# Nanobody substitutions against a Rhodopseudomonas serine/threonine protein kinase

Target, a serine/threonine protein kinase from Rhodopseudomonas sp. (possibly a single domain): MLAAGQARAQAIWTDWRGSKFGTRIEYPSDLFAIQPEPDAQDGRTFAAADGAQIAAYGVFNDVVDFESAIAATTEGDAYSQVTYRRRHSGWAVVSGIRPIDGRPSVFYERYFLDPRKDVYHVVVMTYPTEAKATYDPIVRRIAGSLDSSRYTR

Starting nanobody, numbered sequentially: QVQLVESGGGLVQAGGSLRLSCAASGRTGSILLYGWFRQAPGKERESVAAINARDGTTHYADSVKGRFTISRDNSKNTVYLQMNSLKPEDTAVYYCAAGHHYGWDWTLLYKYWGQGTQVTVSS

Structure prediction before any mutation:
């Protein structure tokens, strides 16, 4: 039985790579349990005991193009308060606050356009706002690891 | 911005039918999936059905296959859930949701949600 009430320091960072789109992230596998792969095989989800979640996936750029997806996310809506945006030609970050199951939660999304511009990759992370001190640095590292295993440079 | 408004919920006897509607408005051109979810009292929200907005492909939870049909009317920008052979265990608040992703049963990726419509199936 682990020490009560205290999250373990992240000793194990694990590489995950999607087979269909080549989406790649690192995540702390001692905090997040990998979930069953969806039928579409477009990505994967990872869940922590306190309700924090990660989803990493790819999208064909000719189905929903990169620019349209980012624009839709940055607009916000009645339920999502976008508090941070950063945009460059081949990647973007959007983050803010929204309720998840009635709990105020941080959402943090990073987008990365593949070098051939035929696929883009997304990592979406959500966690309760009361857990920001724990997850803010973890999320920055996960987001920074978002890449394409097809083109590692 | 995308807004989703559900309608069509109500009280129905077991074996009956209802048709739920979800009117979508705003910048809907980037939506890839529309989904129906439900949440019964004391239970986690669960995926029910989804439809791909580009190619019309549909997905269903095992518990509703053969009884429920999701469909979409592009001209009215409306998604429907036809619910037949209803059972008391179908009683829940039903939510329409939309997102920019492929994984139809990934609740956390649906970015836009309606307020829900109550469906009550009496025995």
């Amino acid at each position: 039985m682990l020490a009560a009430g205290q999250a373990r320091a992240q000793a194990i960072w694990t590489d995950w790579r999607g087979s269909k789109f080549g989406t790649r992230i690192e995540y702390p596998s001692d905090l997040f349990a990998i979930q069953p792969e969806p039928d579409a095989q477009d990505g994967r989800t990872f869940a922590a005991a306190d309700g924090a979640q990660i989803a990493a996936y790819g999208v064909f750029n000719d189905v929903v193009d990169f620019e349209s997806a980012i624009a839709a996310t940055t607009e916000g809506d009645a339920y999502s308060q976008v508090t941070y945006r950063r945009r460059h030609s081949g990647w973007a970050v959007v983050s803010g606050i929204r309720p998840i199951d009635g709990r105020p939660s941080v959402f943090y999304e990073r987008y990365f356009l593949d070098p051939r511009k035929d696929v883009y990759h997304v990592v979406v992370m959500t966690y309760p706002t009361e857990a920001k001190a724990t997850y803010d640095p973890i999320v920055r590292r996960i987001a920074g690891s978002l890449d394409s295993s097809r083109y590692t440079r | 911005q995308v807004q989703l408004v559900e309608s069509g919920g109500g009280l129905v006897q077991a074996g009956g039918s209802l048709r739920l509607s979800c009117a979508a408005s705003g910048r809907t051109g980037s939506i890839l999936l529309y989904g129906w979810f439900r949440q019964a009292p004391g239970k986690e929200r669960e995926s029910v059905a989804a439809i791909n907005a580009r190619d019309g492909t549909t997905h269903y939870a095992d518990s509703v296959k053969g009884r429920f049909t999701i469909s979409r009317d592009n001209s009215k920008n409306t998604v429907y859930l036809q619910m037949n052979s209803l059972k008391p265990e179908d009683t829940a608040v039903y939510y329409c949701a939309a997102g920019h992703h492929y994984g139809w049963d990934w609740t956390l990726l649906y970015k836009y949600w309606g307020q829900g419509t109550q469906v009550t199936v009496s025995s």

All structures and binding outcomes described here are computational predictions, and none comes from an assay.

## R54G, H101F and Y102D

Together, R54G, H101F and Y102D greatly hurt predicted binding relative to the reference (the best design so far, initially the starting nanobody). In the reference, binder R54 hydrogen-bonds to the backbone of target V63, H101 rests on target Y57, and Y102 meets target F21, D42 and V59. The mutant cannot be placed reliably. An aspartate near target D42 may be repelled, although no substitution is tested alone.

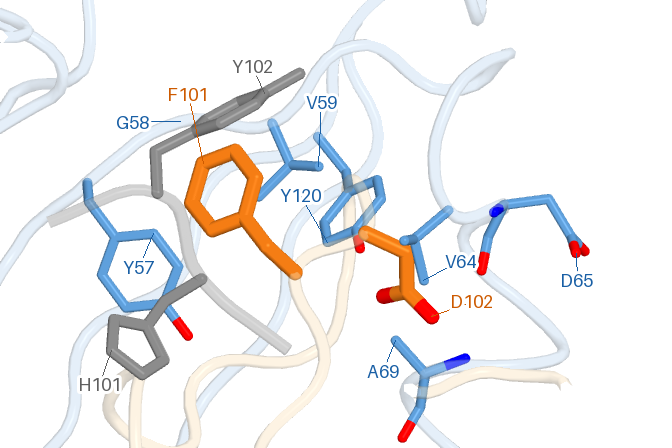
Y102D and H101F near target Y57, V59 and V64, with old side chains gray, new ones orange and target residues blue. Here and below, any dashes link polar atoms that lie close in one sampled model; the text counts only contacts that most of the models share.

## L32V and Y110I

The prediction for L32V with Y110I is weakened binding relative to the reference. Binder L32, in CDR1, lies against target V63 and V64, whereas Y110, in CDR3, only grazes target R98. No dependable pose emerges. Valine may be too short for this hydrophobic patch, but Y110I could also contribute.

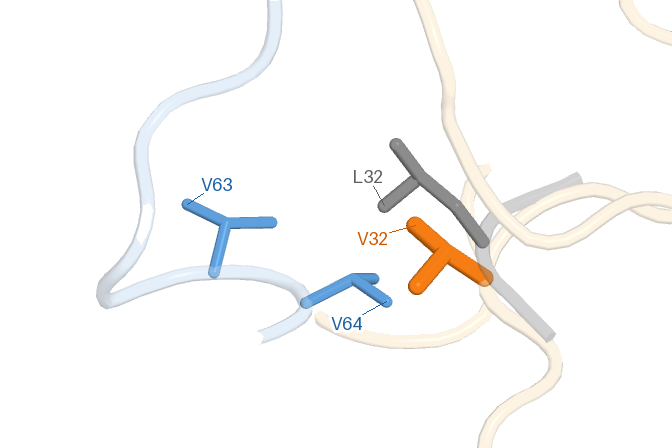
L32V beside target V63 and V64.

## R54Y, W106L and K111H

With R54Y, W106L and K111H, the complex is expected to form more readily, and this mutant becomes the reference. Binder Y54 covers target V63 and V64, and L106 trades tryptophan's broad footprint for target T45 and Q53. The salt bridge from binder K111 to target E109 disappears. In the shifted pose, binder H101 hydrogen-bonds to target Y57 and E109, which may compensate.

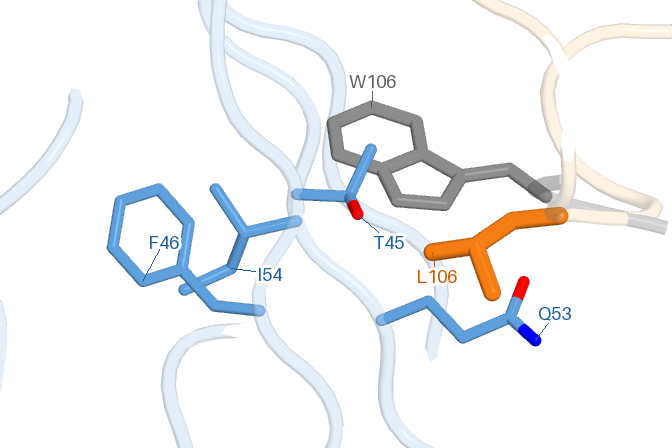
W106L beside target T45 and Q53.

## G29S and W104Y

The G29S/W104Y mutant is predicted to perform better than the reference and replaces it. Binder position 29 has no persistent contact before or after, while the aromatic side chain at 104 moves from target P38 to A40. A smaller ring may fit this loop better, though the contacts explain little.

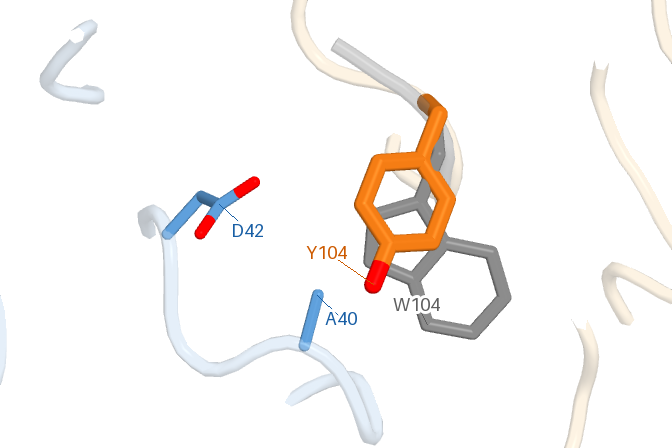
W104Y near target A40 and D42.

## L108I, L109Y and H111K

As a result of L108I, L109Y and H111K, much predicted affinity is lost. In the reference CDR3, L108 sits on target Q53, I54 and A55, L109 on target Y57 and V124, and H111 on target A78 and R98. The mutant has no well-defined pose. Branching near the backbone at 108 or a bulky ring at 109 may fit poorly against the target's strands.

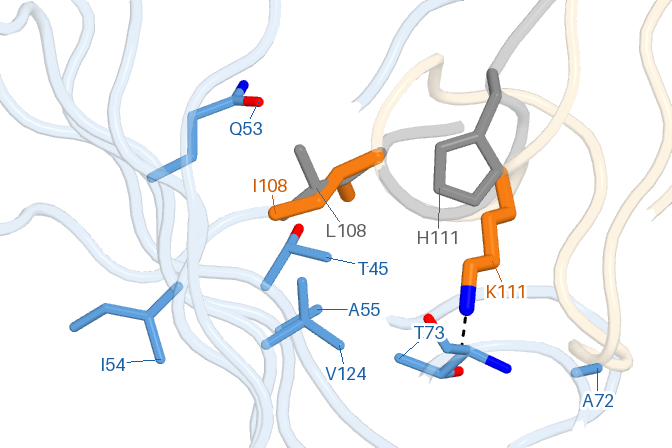
L108I and H111K with target Q53, I54, A55 and A72.

## T57D and L108P

Should T57D and L108P be made, recognition of the target is predicted to deteriorate. Binder position 57, previously without a stable contact, now hydrogen-bonds to the backbone of target A40 but brings a negative charge near target D39. Binder P108 keeps target Q53, exchanges target I54 and A55 for I100 and T126, and bonds through its backbone to target R98. Repulsion or the accompanying shift in pose may outweigh the new bonds.

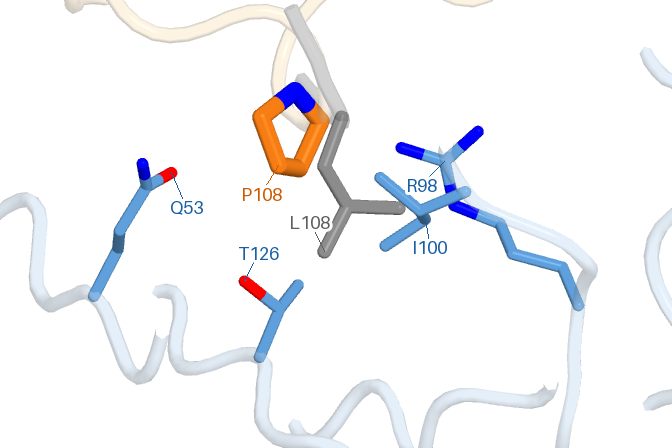
L108P among target Q53, R98, I100 and T126.

## R27Q, G103R and Y104L

The combination of R27Q, G103R and Y104L severely hurts computed binding. In the reference, binder R27 and G103 only brush target E75 and Y57, respectively, and Y104 rests on target A40. The mutant finds no reliable placement. Arginine may crowd the interface or disturb a CDR3 turn that needs glycine, but these light contacts do not establish a cause.

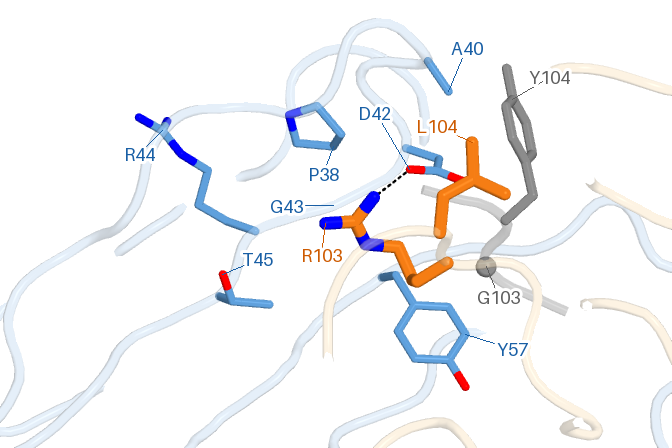
G103R and Y104L near target A40, D42 and Y57.

## Y54R, Y102A and L108P

For Y54R, Y102A and L108P, the prediction is improved binding, and all three are carried forward. The restored binder R54 hydrogen-bonds to target S68, A102 keeps target V59 and V64 while releasing V63, and P108 lies on target T45, Q53 and A55. Binder H59, D62 and Y104 gain contacts with target A40, D39 and D42, respectively. Proline also appears in the weaker T57D/L108P mutant, so its value probably depends on its partners and the pose.

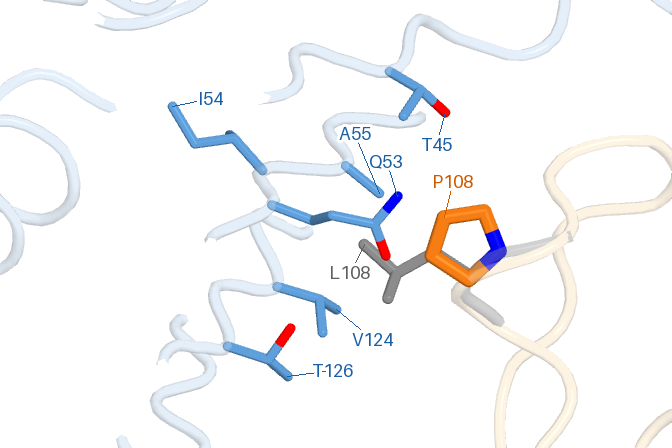
L108P against target T45, Q53 and A55.

## L106D and H111E

If the binder carries L106D and H111E, the complex is expected to form far less readily. Binder L106 normally nestles among target P38, G43, R44 and Y57, and H111 lies on target A78 and Y79. No credible pose remains. Burying carboxylates at these sites is probably costly, particularly with target D42 and D77 nearby.

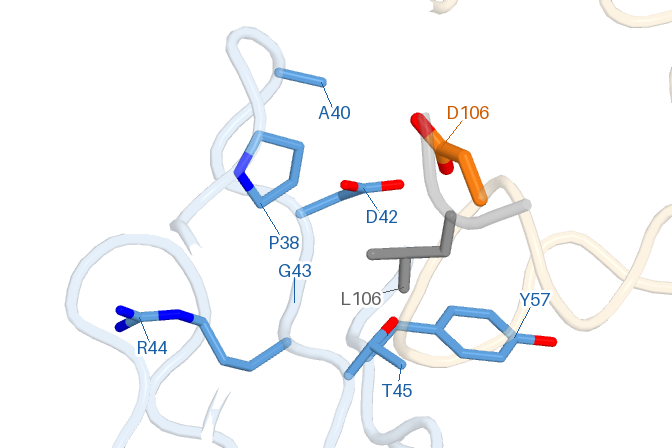
L106D among target P38, D42, G43, R44 and Y57.

## P108G and Y112D

In the model, the P108G/Y112D mutant performs far worse than the reference. Binder G108 gives up proline's packing and makes only a backbone hydrogen bond to target R98. Binder Y112 lies on target D77 and hydrogen-bonds to the backbone of D77 and A78, whereas aspartate sets a like charge beside D77. Lost packing and repulsion plausibly both contribute, and the pose shifts.

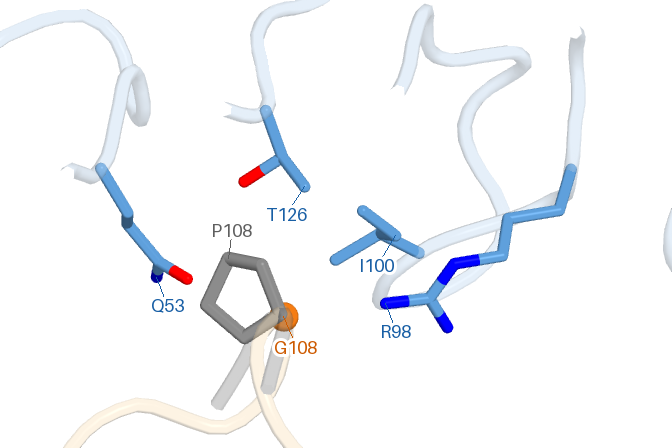
P108G near target Q53, R98, I100 and T126.

## H59L, P108E and H111I

Predicted affinity is lost through H59L, P108E and H111I. As the pose shifts, binder position 59 leaves target D39 and A40 for V63. Binder E108 hydrogen-bonds to target T45 but loses A55, and I111 leaves target A78 and Y79, merely skimming R98. The new hydrogen bond apparently does not repay the loss of these loop contacts.

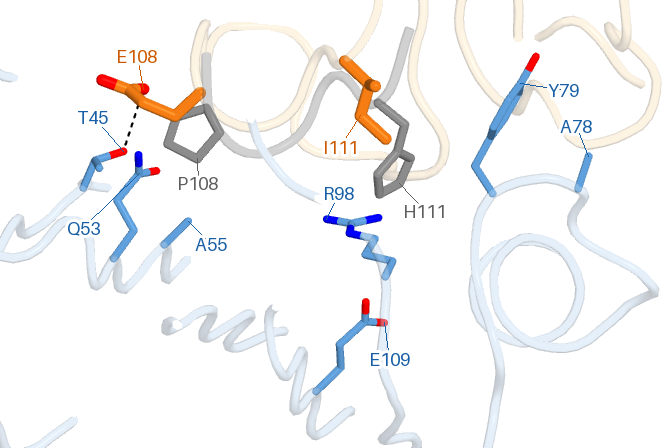
P108E and H111I with target T45, Q53, A78 and R98.

## L32S and Y112F

With L32S and Y112F, modelled recognition deteriorates sharply. Serine removes the hydrophobic bulk that binder L32 places on target V64 and A72. Phenylalanine keeps the ring of binder Y112 but lacks the hydroxyl that presumably bonds to the backbone of target D77 and A78. Either loss could explain why no clear binding mode is found.

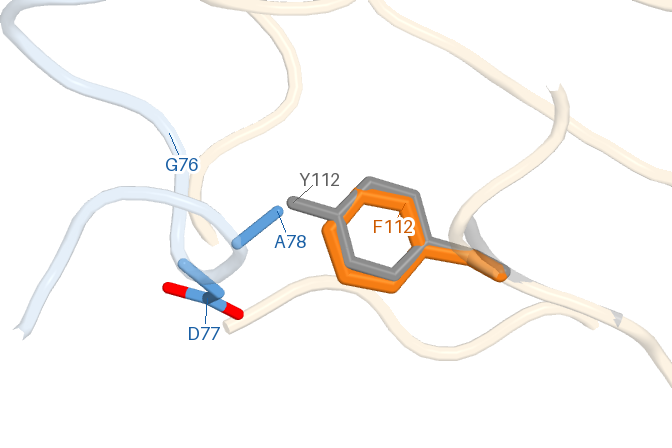
Y112F beside target G76, D77 and A78.

## D55F, H101S and L109V

Evaluated together, D55F, H101S and L109V greatly hurt predicted binding. Binder D55 scarcely reaches target V63, but H101 hydrogen-bonds to target Y57 and E109, and binder L109 covers target Y57 and V124. The mutant's placement is uncertain. Shortening two well-engaged CDR3 side chains seems a likelier cause than the peripheral substitution.

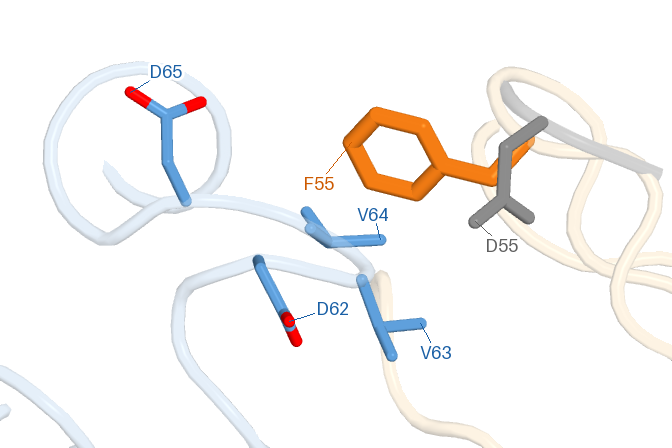
D55F near target D62, V63, V64 and D65.

## N52R and T57D

The prediction for N52R with T57D is improved binding, making this mutant the reference. Both sites lie in CDR2. Binder position 52 exchanges marginal contact with target V63 and V64 for marginal contact with V59, and position 57 stays unengaged. Elsewhere, binder R54 and D55 settle on target V64 and V63, while hydrogen bonds to target S68 and D42 are lost. The substituted residues' own contacts do not explain the gain.

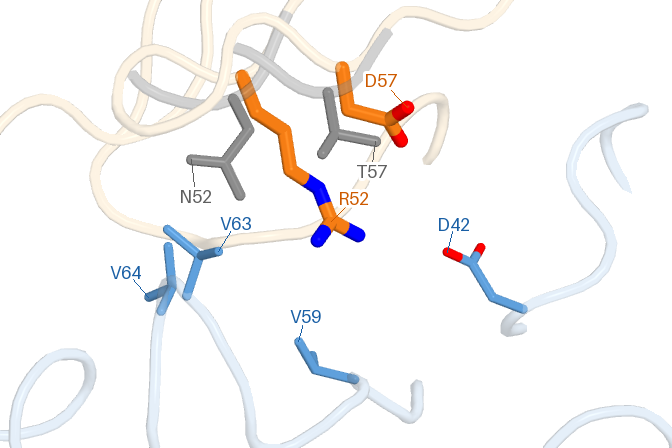
N52R and T57D with target D42, V59, V63 and V64.

## H59N, L106P and Y112E

After H59N, L106P and Y112E, the complex is predicted to form much less readily. Binder N59 preserves the hydrogen bond to target A40 but not histidine's packing, and P106 vacates leucine's site, just grazing target T45. Binder E112 replaces tyrosine's hydrogen bonds with a like charge near target D77, which also loses its bonds to binder Q1 and V2. As with Y112D, repulsion probably contributes.

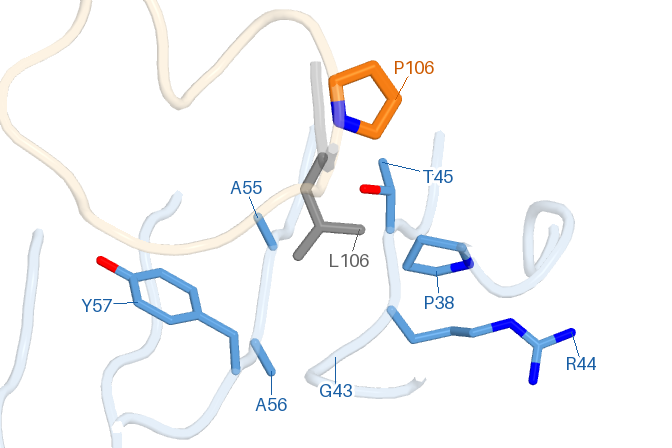
L106P near target P38, G43, R44, T45 and Y57.

## R27T, L109I and Y112A

The R27T/L109I/Y112A mutant is computed to perform worse than the reference. Binder position 27 remains peripheral, and I109 retains target Y57. Binder A112, however, no longer holds target D77 and A78, and the bonds from binder Q1 and V2 to that loop disappear. Removal of the tyrosine is therefore the most plausible cause.

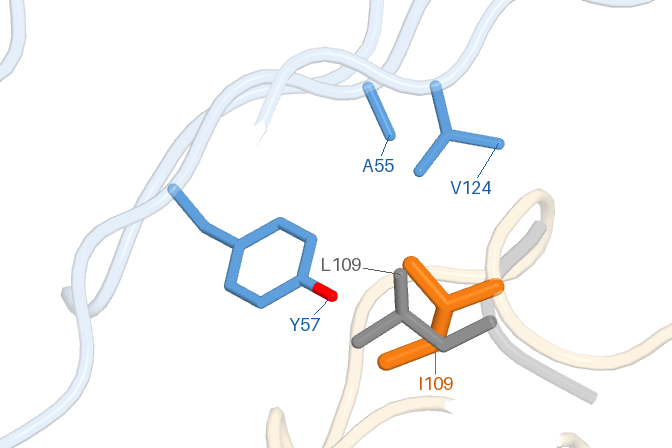
L109I beside target A55, Y57 and V124.

## R27G and L106F

As a result of R27G and L106F, predicted affinity falls. Binder G27 loses only faint contacts with target E75 and G76, while F106 keeps leucine's partners and adds target D42. Nearby, binder D105 and P108 stop packing against target A40 and T45, respectively, although other contacts form. The ring may displace its neighbors, or glycine may loosen CDR1; the contacts do not decide.

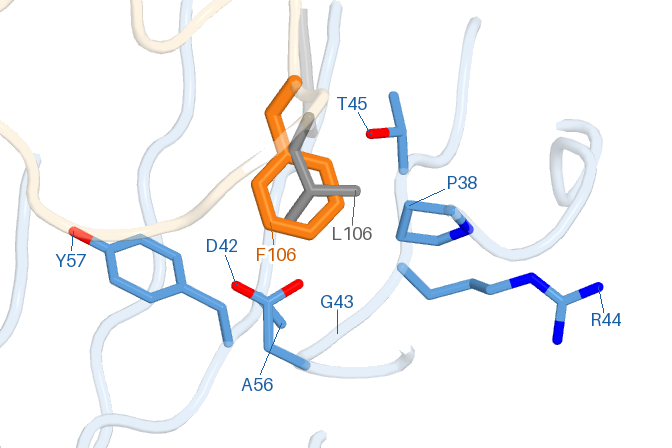
L106F among target P38, D42, G43, R44 and Y57.

## S29K, R54M and L109M

Should S29K, R54M and L109M be made, recognition is expected to deteriorate greatly. Lysine removes the hydrogen bond that binder S29 makes to target E75 in this reference. Binder M54 keeps target V64, but M109 moves from target Y57 to V124, and binder D105 loses its bonds to the backbone of target D39 and A40. The damage appears to be spread across the interface.

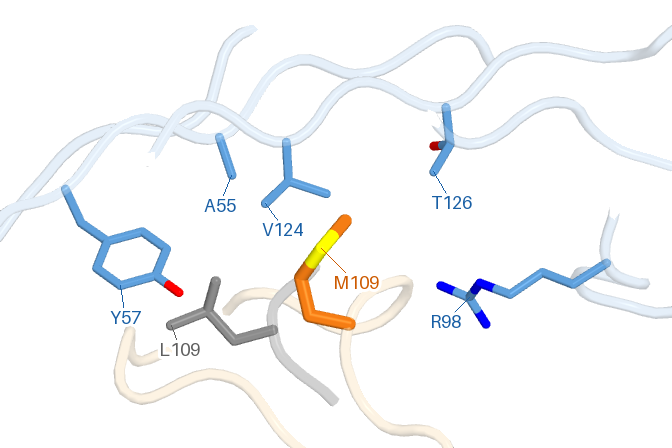
L109M near target A55, Y57 and V124.

## The best design and what the target favors

The best design is the N52R/T57D mutant, which has a confidently modelled interface and far better predicted binding than the starting nanobody. In all, it carries G29S, N52R, T57D, Y102A, W104Y, W106L, L108P and K111H.

Final sequence: QVQLVESGGGLVQAGGSLRLSCAASGRTSSILLYGWFRQAPGKERESVAAIRARDGDTHYADSVKGRFTISRDNSKNTVYLQMNSLKPEDTAVYYCAAGHHAGYDLTPLYHYWGQGTQVTVSS

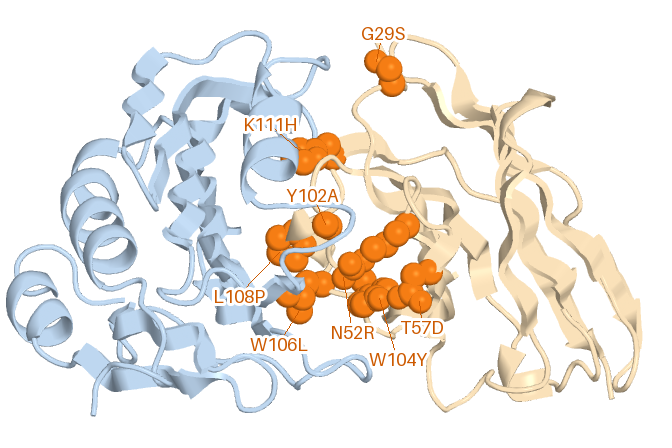
The whole final complex, with the target pale blue, the binder pale orange and side chains that differ from the start as orange spheres.

The predictions favor a CDR3 that covers the target's strands with moderately sized nonpolar side chains: binder L106 between target P38 and Y57, P108 on target T45 and A55, and L109 on target Y57. Hydrogen-bonding rings complement this core, with binder H101 engaging target Y57 and E109, and binder Y112 engaging the backbone of target D77 and A78. At the edges, binder L32 supplies hydrophobic bulk for target V64 and A72, and S29 a small polar partner for target E75. Binder H59, Y104 and D105 hold the target loop around A40.

The predictions disfavor mutants with acidic side chains at binder positions 102, 106, 108, 111 or 112, although aspartate is accommodated at 105 and, when clear of target D39, at 57. They also disfavor those that shorten binder L32 or replace H101, L109 or Y112. Because every mutant combines substitutions, these preferences for individual positions remain inferences.